# Fitting an antibody to a helical patch on a phosphohydrolase

The starting design is an antibody Fv modelled against a metal-dependent phosphohydrolase from Desulfovibrionaceae. None of the structures or binding outcomes here has been measured; all are computed.

Target: MSGNPWNQTFSGLAFDLLDPLSNMVNIKDIAHALSNQCRFNGHCKRFYSVAEHCVYVSRVVPKPMRYLALLHDAAETYTNDITRPLKSLLPDFRDVESRIWEVVAHRLNLPREIPEEIHVADQRLLATESEYLMAPAPRPWMVGVEPYDLREIGLRHPGQFGLLPRDAHRMFLERFAELSILEDRS

Starting design: VH: EVKLVESGGGLVQPGGSLKLSCATSGFTFSKYAMYWVRQNSEKRLEWVAFILYDGSRQFYADIVKGRFTISRDNAKNTLYLQMSRLKSEDTAMYYCTRDAYSSDDEPRIGFYFKDWGQGTLVTVSA VL: DIQMTQTTSSLSASLGDRVTISCRASQDVYDMLNWYQQKPDGTVKLLIFYADKLHSGVPSRFSGSGSGTDYSLTISNLEQEDIATYFCQQYDFLKLTFGGGTKLEIL

Backbone model:
Amino acid sequence: MSGNPWNQTFSGLAFDLLDPLSNMVNIKDIAHALSNQCRFNGHCKRFYSVAEHCVYVSRVVPKPMRYLALLHDAAETYTNDITRPLKSLLPDFRDVESRIWEVVAHRLNLPREIPEEIHVADQRLLATESEYLMAPAPRPWMVGVEPYDLREIGLRHPGQFGLLPRDAHRMFLERFAELSILEDRS
Amino acid sequence: EVKLVESGGGLVQPGGSLKLSCATSGFTFSKYAMYWVRQNSEKRLEWVAFILYDGSRQFYADIVKGRFTISRDNAKNTLYLQMSRLKSEDTAMYYCTRDAYSSDDEPRIGFYFKDWGQGTLVTVSA
Amino acid sequence: DIQMTQTTSSLSASLGDRVTISCRASQDVYDMLNWYQQKPDGTVKLLIFYADKLHSGVPSRFSGSGSGTDYSLTISNLEQEDIATYFCQQYDFLKLTFGGGTKLEIL
């Protein structure tokens, strides 16, 4: 056994944080972990998961990018969702996260580079999430993009935000399976 | 009311061919993924084939790949299964089934069989 | 492929009884499991999806439970119309496999 730090995954694997291998990565661990990880460090008015967020991002990007959009935060399976201000103070964490992403992307047959359209969608969705799930901001946020309308992300009502982990897990896996069919990811 | 009516079953010799049809009504056919599922004489159920709501994607159980072709005509609200090089183990009641979800309101495929027809019997006699 | 096993092929019970039908997967199916009812005339209906969610119009005396590899269908207060064969089915990534079925007879 290496002396490297490791975490146990949902499927019972030992995930090596410094030297990850692609056989340590699978979609079931990703769906499980992301559906149990809260966005905004848990400060939303109700539980809101990374998995639910990823499904919505996948709905607002161009068709060729939807599979990648669903999976763009998959490295958080192994690192958690660390807020951007905190992450900016942790350069070693960013190096670890980048290496984990390389392995995850390889395992899932994804490009390493995330297109600008996904970054824009991610930031616009952040604005939507902040509007409906956070208390009024005490000062301006740094993100200056227009939020999505709820219908653009497939919601009719603000109360549809905040699926509990089991339902977010199902939504994520159903979207993954759907996009695998539609995007010819055989 | 959702209706799925299979037809085209019958007796066929090994190596023969048969085309099954499923006439549908009571829902917008072109919005639903569709399946064929079969049940043998021992009552075991087995998924056979899948076709996406627009017909652009098809998937098959390994045991029928290369021999069976699923297709649909959305203008006629009809699902088809073309079977060739039939074997005795293909003897079964063939069911037409509809997916749980439609392509409306942000597409979702549930991958489970919400509505079932009454079946059409295919007998491959040796 | 994932194998689904229903070890009890036939089960007898009395009206009003509570019965439990078991289903085991060869590997974790992550609650992606359904239950179907096939009446003696061949009619098939979905009862339970996602392990424990009751399909619309299904009587509340039906319930599903389980996780991982072990799942169950429970029928409380058995009625004559419950004479049927019950199948479990997993639906992971288009690899759709069924259990062998459990025939329920009422004495």
């Amino acid at each position: 056994m290496s002396g490297n730090p490791w975490n146990q995954t949902f499927s019972g694997l030992a995930f090596d944080l410094l030297d990850p291998l692609s056989n340590m990565v699978n979609i079931k661990d990703i769906a499980h972990a992301l559906s149990n990880q809260c966005r905004f460090n848990g400060h939303c008015k109700r539980f809101y998961s990374v998995a639910e967020h990823c499904v919505y991002v996948s709905r607002v990007v161009p068709k060729p990018m939807r599979y990648l959009a669903l999976l763009h935060d998959a490295a958080e399976t192994y690192t958690n969702d660390i807020t951007r201000p905190l992450k900016s103070l942790l350069p070693d964490f960013r190096d670890v996260e980048s290496r984990i992403w390389e392995v995850v992307a390889h395992r899932l047959n994804l490009p390493r580079e995330i297109p600008e359209e996904i970054h824009v969608a991610d930031q616009r969705l952040l604005a939507t999430e902040s509007e409906y799930l956070m208390a009024p901001a005490p000062r301006p946020w740094m993100v200056g993009v227009e939020p999505y309308d709820l219908r653009e992300i497939g919601l009719r009502h603000p109360g549809q935000f905040g699926l509990l982990p089991r339902d977010a897990h199902r939504m994520f896996l159903e979207r993954f399976a759907e996009l695998s069919i539609l995007e010819d990811r055989s | 009311e959702v209706k799925l009516v299979e037809s085209g079953g019958g007796l066929v010799q090994p190596g023969g061919s048969l085309k099954l049809s499923c006439a549908t009504s009571g829902f917008t056919f072109s919005k639903y993924a569709m399946y064929w599922v079969r049940q043998n004489s021992e009552k075991r159920l087995e998924w056979v084939a899948f076709i996406l709501y627009d017909g652009s994607r098809q998937f098959y159980a390994d045991i029928v790949k290369g021999r069976f072709t699923i297709s649909r005509d959305n203008a006629k609200n009809t699902l088809y299964l073309q079977m060739s090089r039939l074997k005795s183990e293909d003897t079964a009641m063939y069911y037409c089934t509809r997916d749980a979800y439609s392509s409306d309101d942000e597409p979702r495929i549930g991958f489970y069989f919400k509505d079932w027809g009454q079946g059409t019997l295919v007998t491959v006699s040796a | 492929d994932i194998q689904m096993t229903q070890t009890t092929s036939s089960l007898s019970a009395s009206l009003g009884d509570r019965v439990t039908i078991s289903c085991r997967a060869s590997q974790d199916v992550y609650d992606m499991l359904n239950w179907y009812q096939q009446k003696p005339d061949g009619t098939v209906k979905l009862l339970i999806f996602y392990a424990d969610k009751l399909h619309s119009g299904v009587p509340s005396r039906f319930s599903g439970s389980g996780s991982g590899t072990d799942y169950s269908l429970t029928i409380s207060n058995l009625e004559q119309e419950d004479i049927a064969t019950y199948f479990c089915q997993q639906y992971d990534f288009l690899k759709l496999t069924f259990g062998g079925g459990t025939k329920l007879e009422i004495l």

Numbering runs sequentially along each chain. Binder residues are marked heavy or light, and the rest belong to the target.

The Fv sits mainly along the helical stretch from R166 to L182. At one end, heavy F50, F59, I109 and F111 and light L94 gather around I181, with heavy R57 reaching D184. At the other, light D31 and D52 pair with R166, while light Y30 and F93 lie against K28. Each mutant is built on, and compared with, the best design so far, called the template.

## 1. Heavy I109->M

Heavy I109, in CDR-H3, rests against I181. Can methionine take its place?

Prediction: The mutant scores below the template and yields no reliable pose. A branched side chain may fit here better than a flexible one, though there are no contacts to confirm it.

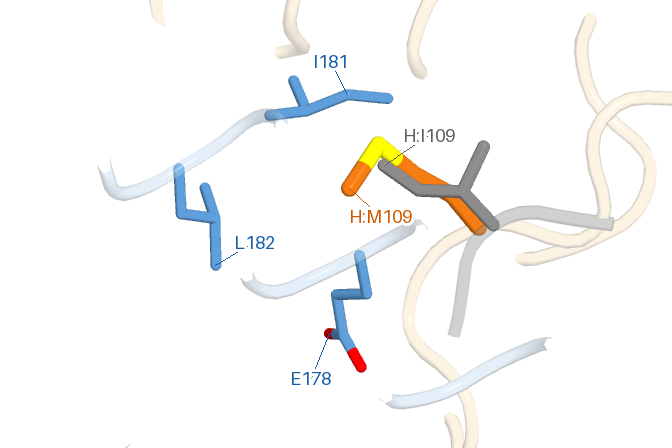
Heavy I109->M near E178, I181 and L182, with the old side chain gray, the new one orange and target residues blue. Only one of the repeated predictions is pictured each time, with dashes for its possible hydrogen bonds; the text follows the consensus of the predictions, so the two can differ.

## 2. Light D52->Q and L94->N

Light D52 forms a salt bridge with R166, and light L94 touches I181. What happens when both become neutral amides?

Prediction: Predicted affinity decreases, and the binding mode is uncertain. Losing either the charge or the nonpolar contact could be responsible.

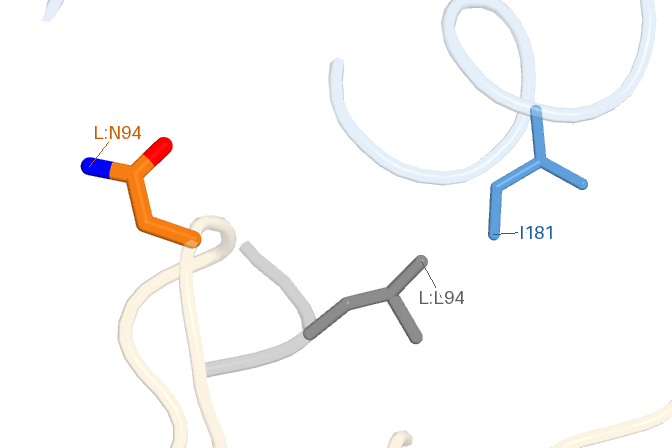
Light L94->N beside I181, with the mutant laid onto the template's pose.

## 3. Heavy R57->K

Heavy R57, in CDR-H2, lies against I181 and D184, hydrogen-bonding to the backbone of the first and forming a salt bridge with the second. How does lysine compare?

Prediction: The calculation favors lysine, and this mutant becomes the template. Heavy K57 keeps the salt bridge but lets go of I181. The arginine's hydrogen bond seems dispensable, although the contacts do not explain the gain.

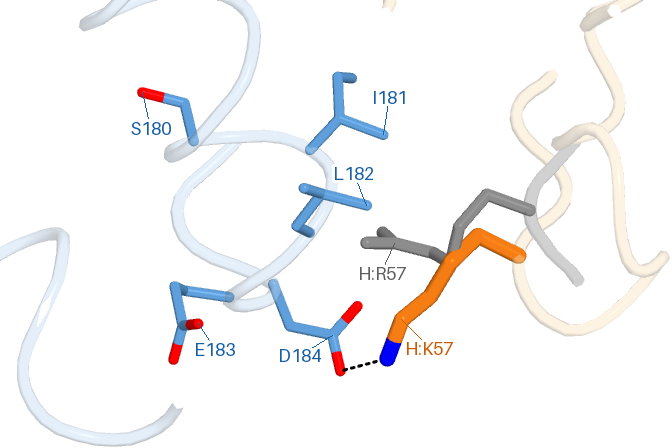
Heavy R57->K beside target residues S180 through D184.

## 4. Heavy K114->G and light Y50->F

Heavy K114 has no steady target contact. Light Y50, in CDR-L2, lies against R166 and R170 and hydrogen-bonds to R166 and H169. What does trimming both side chains do?

Prediction: The pair is expected to enhance affinity, and both mutations are kept. Light F50 still touches both arginines and retains its backbone hydrogen bond to R166, while light D31 and F49 gain contact with R166 and R170, respectively. Heavy G114 stays clear of the target. The tyrosine hydroxyl appears unnecessary, but either mutation could supply the gain.

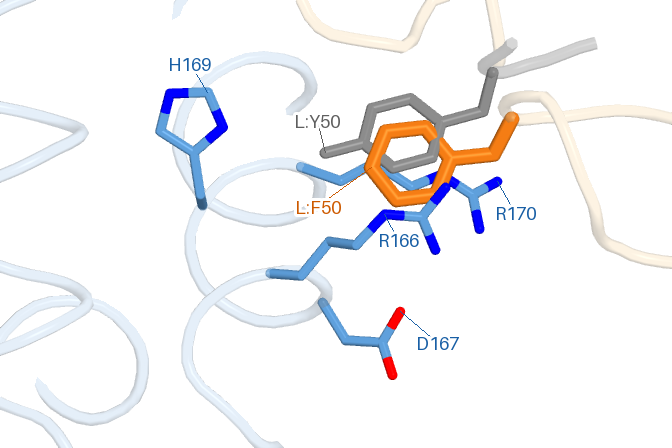
Light Y50->F near R166, D167, H169 and R170.

## 5. Heavy Y101->K and light Y30->D

Heavy Y101 hydrogen-bonds to R170, and light Y30 touches F10, K28 and H169. How do charges fare in place of these rings?

Prediction: The mutations are predicted to stabilize the complex, and both join the template. Heavy K101 forms a salt bridge with E174, and light D30 forms one with K28 while leaving F10. Heavy R108 also pairs with E178, though it nears the like-charged R175, and the light D31 and F49 contacts just gained disappear. Matching opposite charges probably helps, but the credit cannot be divided.

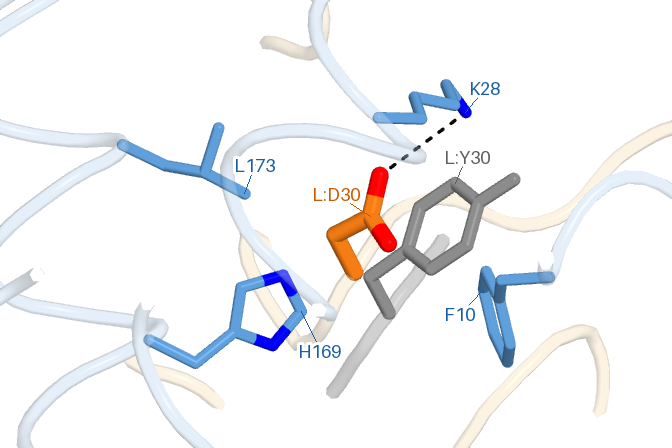
Light Y30->D near F10, K28, H169 and L173.

## 6. Heavy I109->K and F111->M

Heavy I109 now touches E178, I181 and L182, with a backbone hydrogen bond to E178. Heavy F111 covers A177 and I181. Do long, flexible side chains suit these sites?

Prediction: This mutant scores far below the template, with no dependable pose. Adding a charge and removing a ring may both disturb the nonpolar cluster around I181.

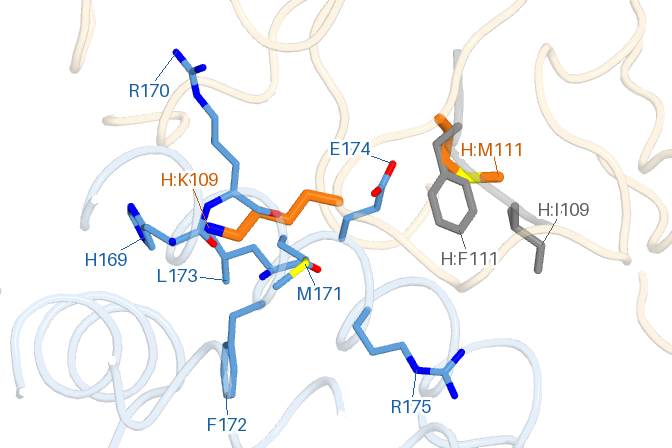
Heavy I109->K and F111->M laid onto the template's pose, with target residues H169 through R175.

## 7. Heavy F111->P

The ring of heavy F111 lies across A177 and I181. What does proline do here?

Prediction: It is predicted to destabilize the complex severely, and no trustworthy pose emerges. Proline has much less reach and restricts the backbone, so it may both uncover the patch and distort CDR-H3.

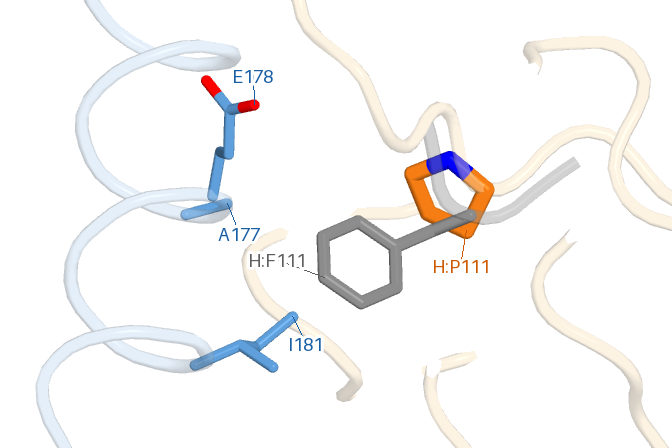
Heavy F111->P near A177, E178 and I181.

## 8. Heavy F50->Q

Heavy F50 meets I181 from CDR-H2. Can a polar side chain serve here?

Prediction: Glutamine is strongly disfavored by the calculation, which cannot place the Fv with confidence. An amide is probably a poor partner for isoleucine, which offers no side-chain hydrogen bonds.

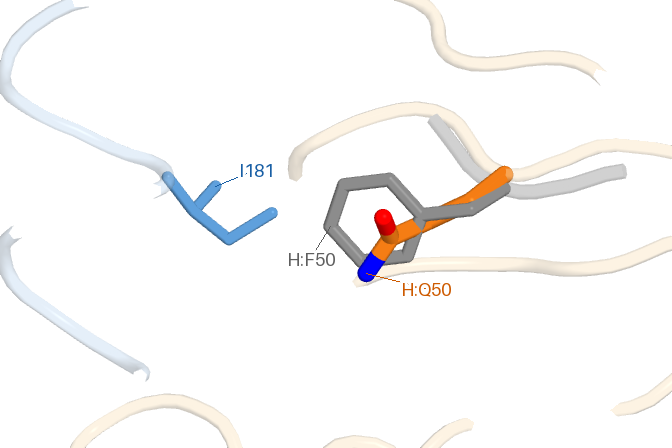
Heavy F50->Q beside I181.

## 9. Light V29->G

Light V29, in CDR-L1, makes no lasting contact with the target. Does removing its side chain matter?

Prediction: Predicted affinity increases, and the mutation is carried forward. Glycine makes no steady contact either, but light Y91 now meets A177 and heavy K57 settles against D184. A more flexible loop may let the Fv seat differently, though the contacts leave the cause open.

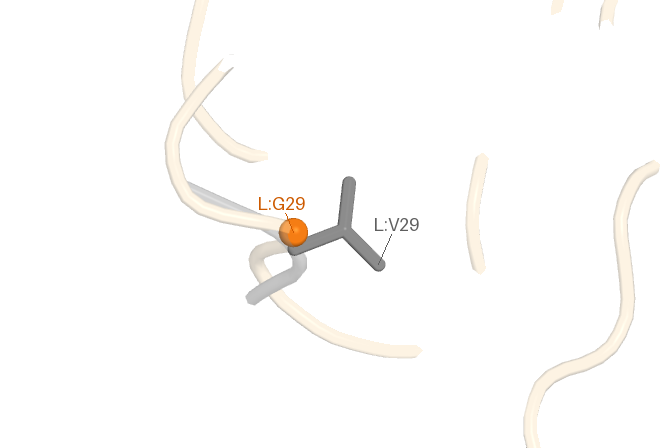
Light V29->G, with no target residue close enough to draw.

## 10. Light F50->W

Light F50 now lies against R170 and E174, with a backbone hydrogen bond to R170. What does a larger ring change?

Prediction: The mutant scores about level with the template, which stays as it is. Tryptophan keeps those contacts and adds a hydrogen bond to E174, while light F93 gains contact with F176. As with tyrosine earlier, extra hydrogen bonding here seems to offer little.

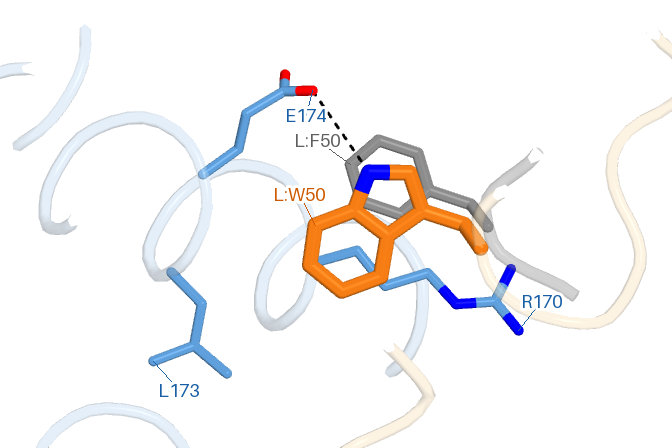
Light F50->W near R170, L173 and E174.

## 11. Heavy Y112->L and light K53->S

Heavy Y112 grazes E174. Light K53 pairs with D167 but sits near the like-charged R170. How do smaller residues compare?

Prediction: The pair is expected to reduce affinity. Light S53 hydrogen-bonds to R170 but gives up D167, and heavy L112 has no steady contact. The K28 salt bridge also shifts from light D30 to light D28. The D167 pairing may outweigh the repulsion, though the heavy mutation could also be responsible.

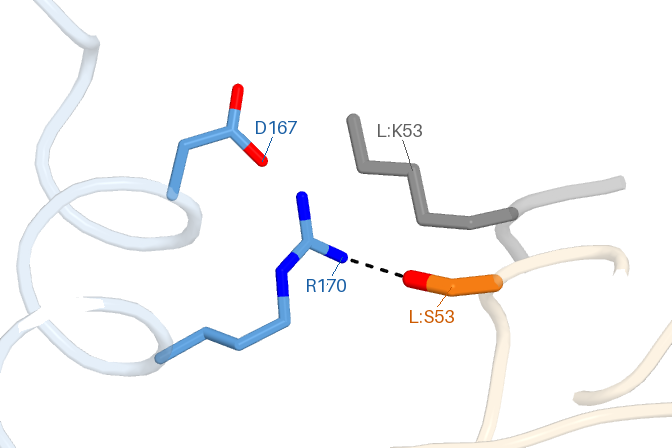
Light K53->S near D167 and R170.

## 12. Heavy F111->L and light K95->L

Heavy F111 spans A177 and I181, while light K95 has no steady target contact. Does leucine suit both positions?

Prediction: The calculation disfavors this mutant. Heavy L111 holds I181 but loses A177, and light L95 stays off the target. Heavy K101 also loses E174, while heavy E106 pairs with R59 and nears the like-charged E178. Leucine may be too small to replace the ring, though its effect is not isolated.

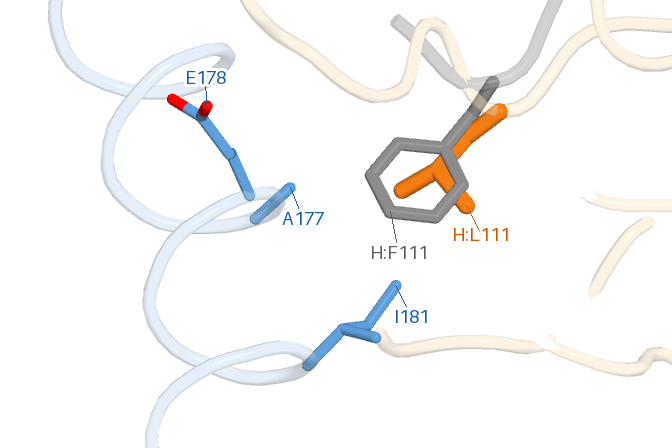
Heavy F111->L near A177, E178 and I181.

## 13. Heavy P107->N and light D31->Q

Heavy P107 just brushes E178, and light D31 forms salt bridges with R166 and R170. What follows from an amide at each site?

Prediction: The mutant scores below the template. Light Q31 touches and hydrogen-bonds to R166 but loses both salt bridges, and heavy N107 only skims the target. Neutralizing an acid between arginines is a plausible cost, as is loosening CDR-H3 by removing its proline.

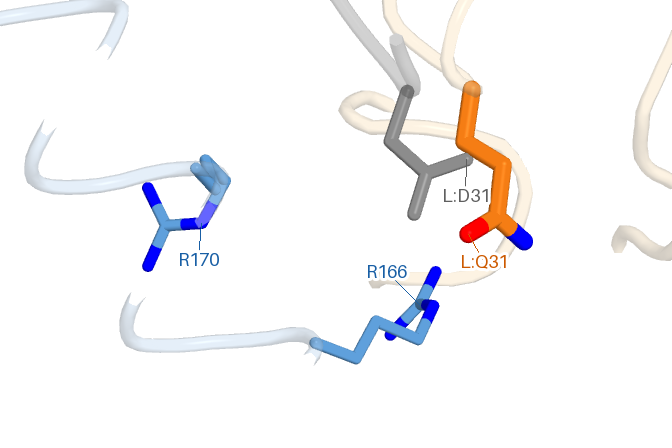
Light D31->Q near R166 and R170.

## 14. Light Y91->R and F93->H

In CDR-L3, light Y91 rests on A177, and light F93 on I27 and K28. How do more polar residues fare?

Prediction: Together they are predicted to destabilize the complex. Light R91 only grazes L173, E174 and A177, while light H93 trades its old partners for F176. Heavy K101 again loses E174. Poorer nonpolar contact may be the cause, but neither mutation is tested alone.

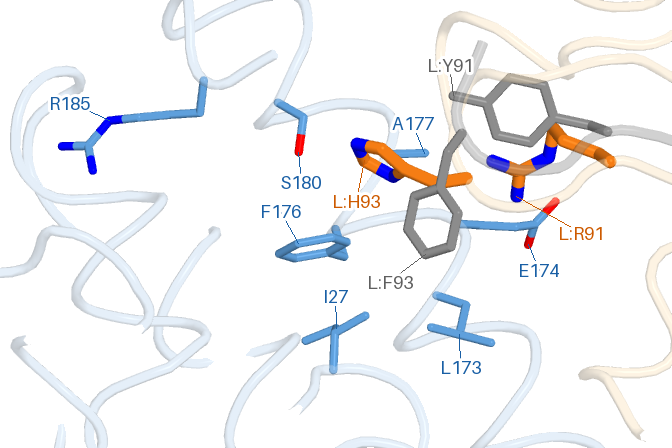
Light Y91->R and F93->H near I27, L173, F176 and A177.

## 15. Heavy K57->Y

Heavy K57 touches L182 and forms a salt bridge with D184. What does an aromatic ring do here?

Prediction: Predicted affinity decreases. Tyrosine lies against I181, D184 and R185 and hydrogen-bonds to D184, but the salt bridge is gone. Since lysine and arginine both make that bridge, positive charge probably matters more than broad contact.

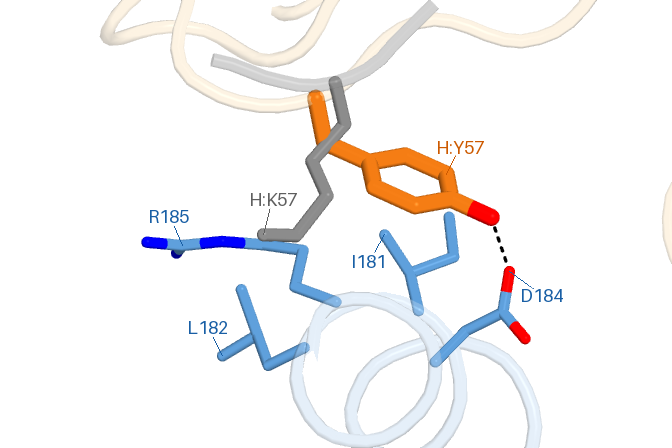
Heavy K57->Y near I181, L182, D184 and R185.

## What this target wants

The best design comes from mutant 9 and carries heavy R57->K, Y101->K and K114->G with light V29->G, Y30->D and Y50->F. Its predicted binding is far better than the start's, with moderate confidence in the interface.

Final design: VH: EVKLVESGGGLVQPGGSLKLSCATSGFTFSKYAMYWVRQNSEKRLEWVAFILYDGSKQFYADIVKGRFTISRDNAKNTLYLQMSRLKSEDTAMYYCTRDAKSSDDEPRIGFYFGDWGQGTLVTVSA VL: DIQMTQTTSSLSASLGDRVTISCRASQDGDDMLNWYQQKPDGTVKLLIFFADKLHSGVPSRFSGSGSGTDYSLTISNLEQEDIATYFCQQYDFLKLTFGGGTKLEIL

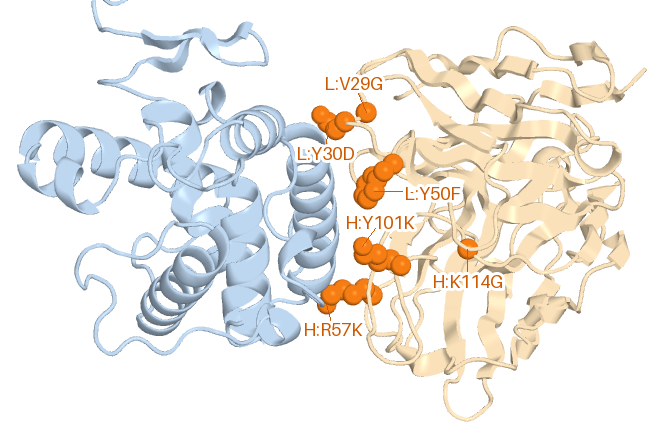
The final complex, with the target pale blue, the binder pale orange and side chains that differ from the start as orange spheres.

The predictions favor nonpolar cover over A177, I181 and L182: phenylalanine at heavy 50 and 111 and isoleucine at heavy 109, supported by heavy L52 and F59 and light L94. Light Y91 and F93 extend the aromatic contact to A177 and I27, and either phenylalanine or tryptophan suits light 50.

Around that cover, they favor opposite charges. Acids at light 30, 31 and 52 meet K28, R166 and R170. Lysines at heavy 57, heavy 101 and light 53 meet D184, E174 and D167, and heavy R108 meets E178. Glycine is favored at light 29, just off the interface. Most of the charge preferences rest on paired mutations or contacts alone, so they are less certain.

The calculations argue against polar residues or proline in the cluster around I181, against shrinking heavy F111, and against trading a salt bridge for a neutral hydrogen bond.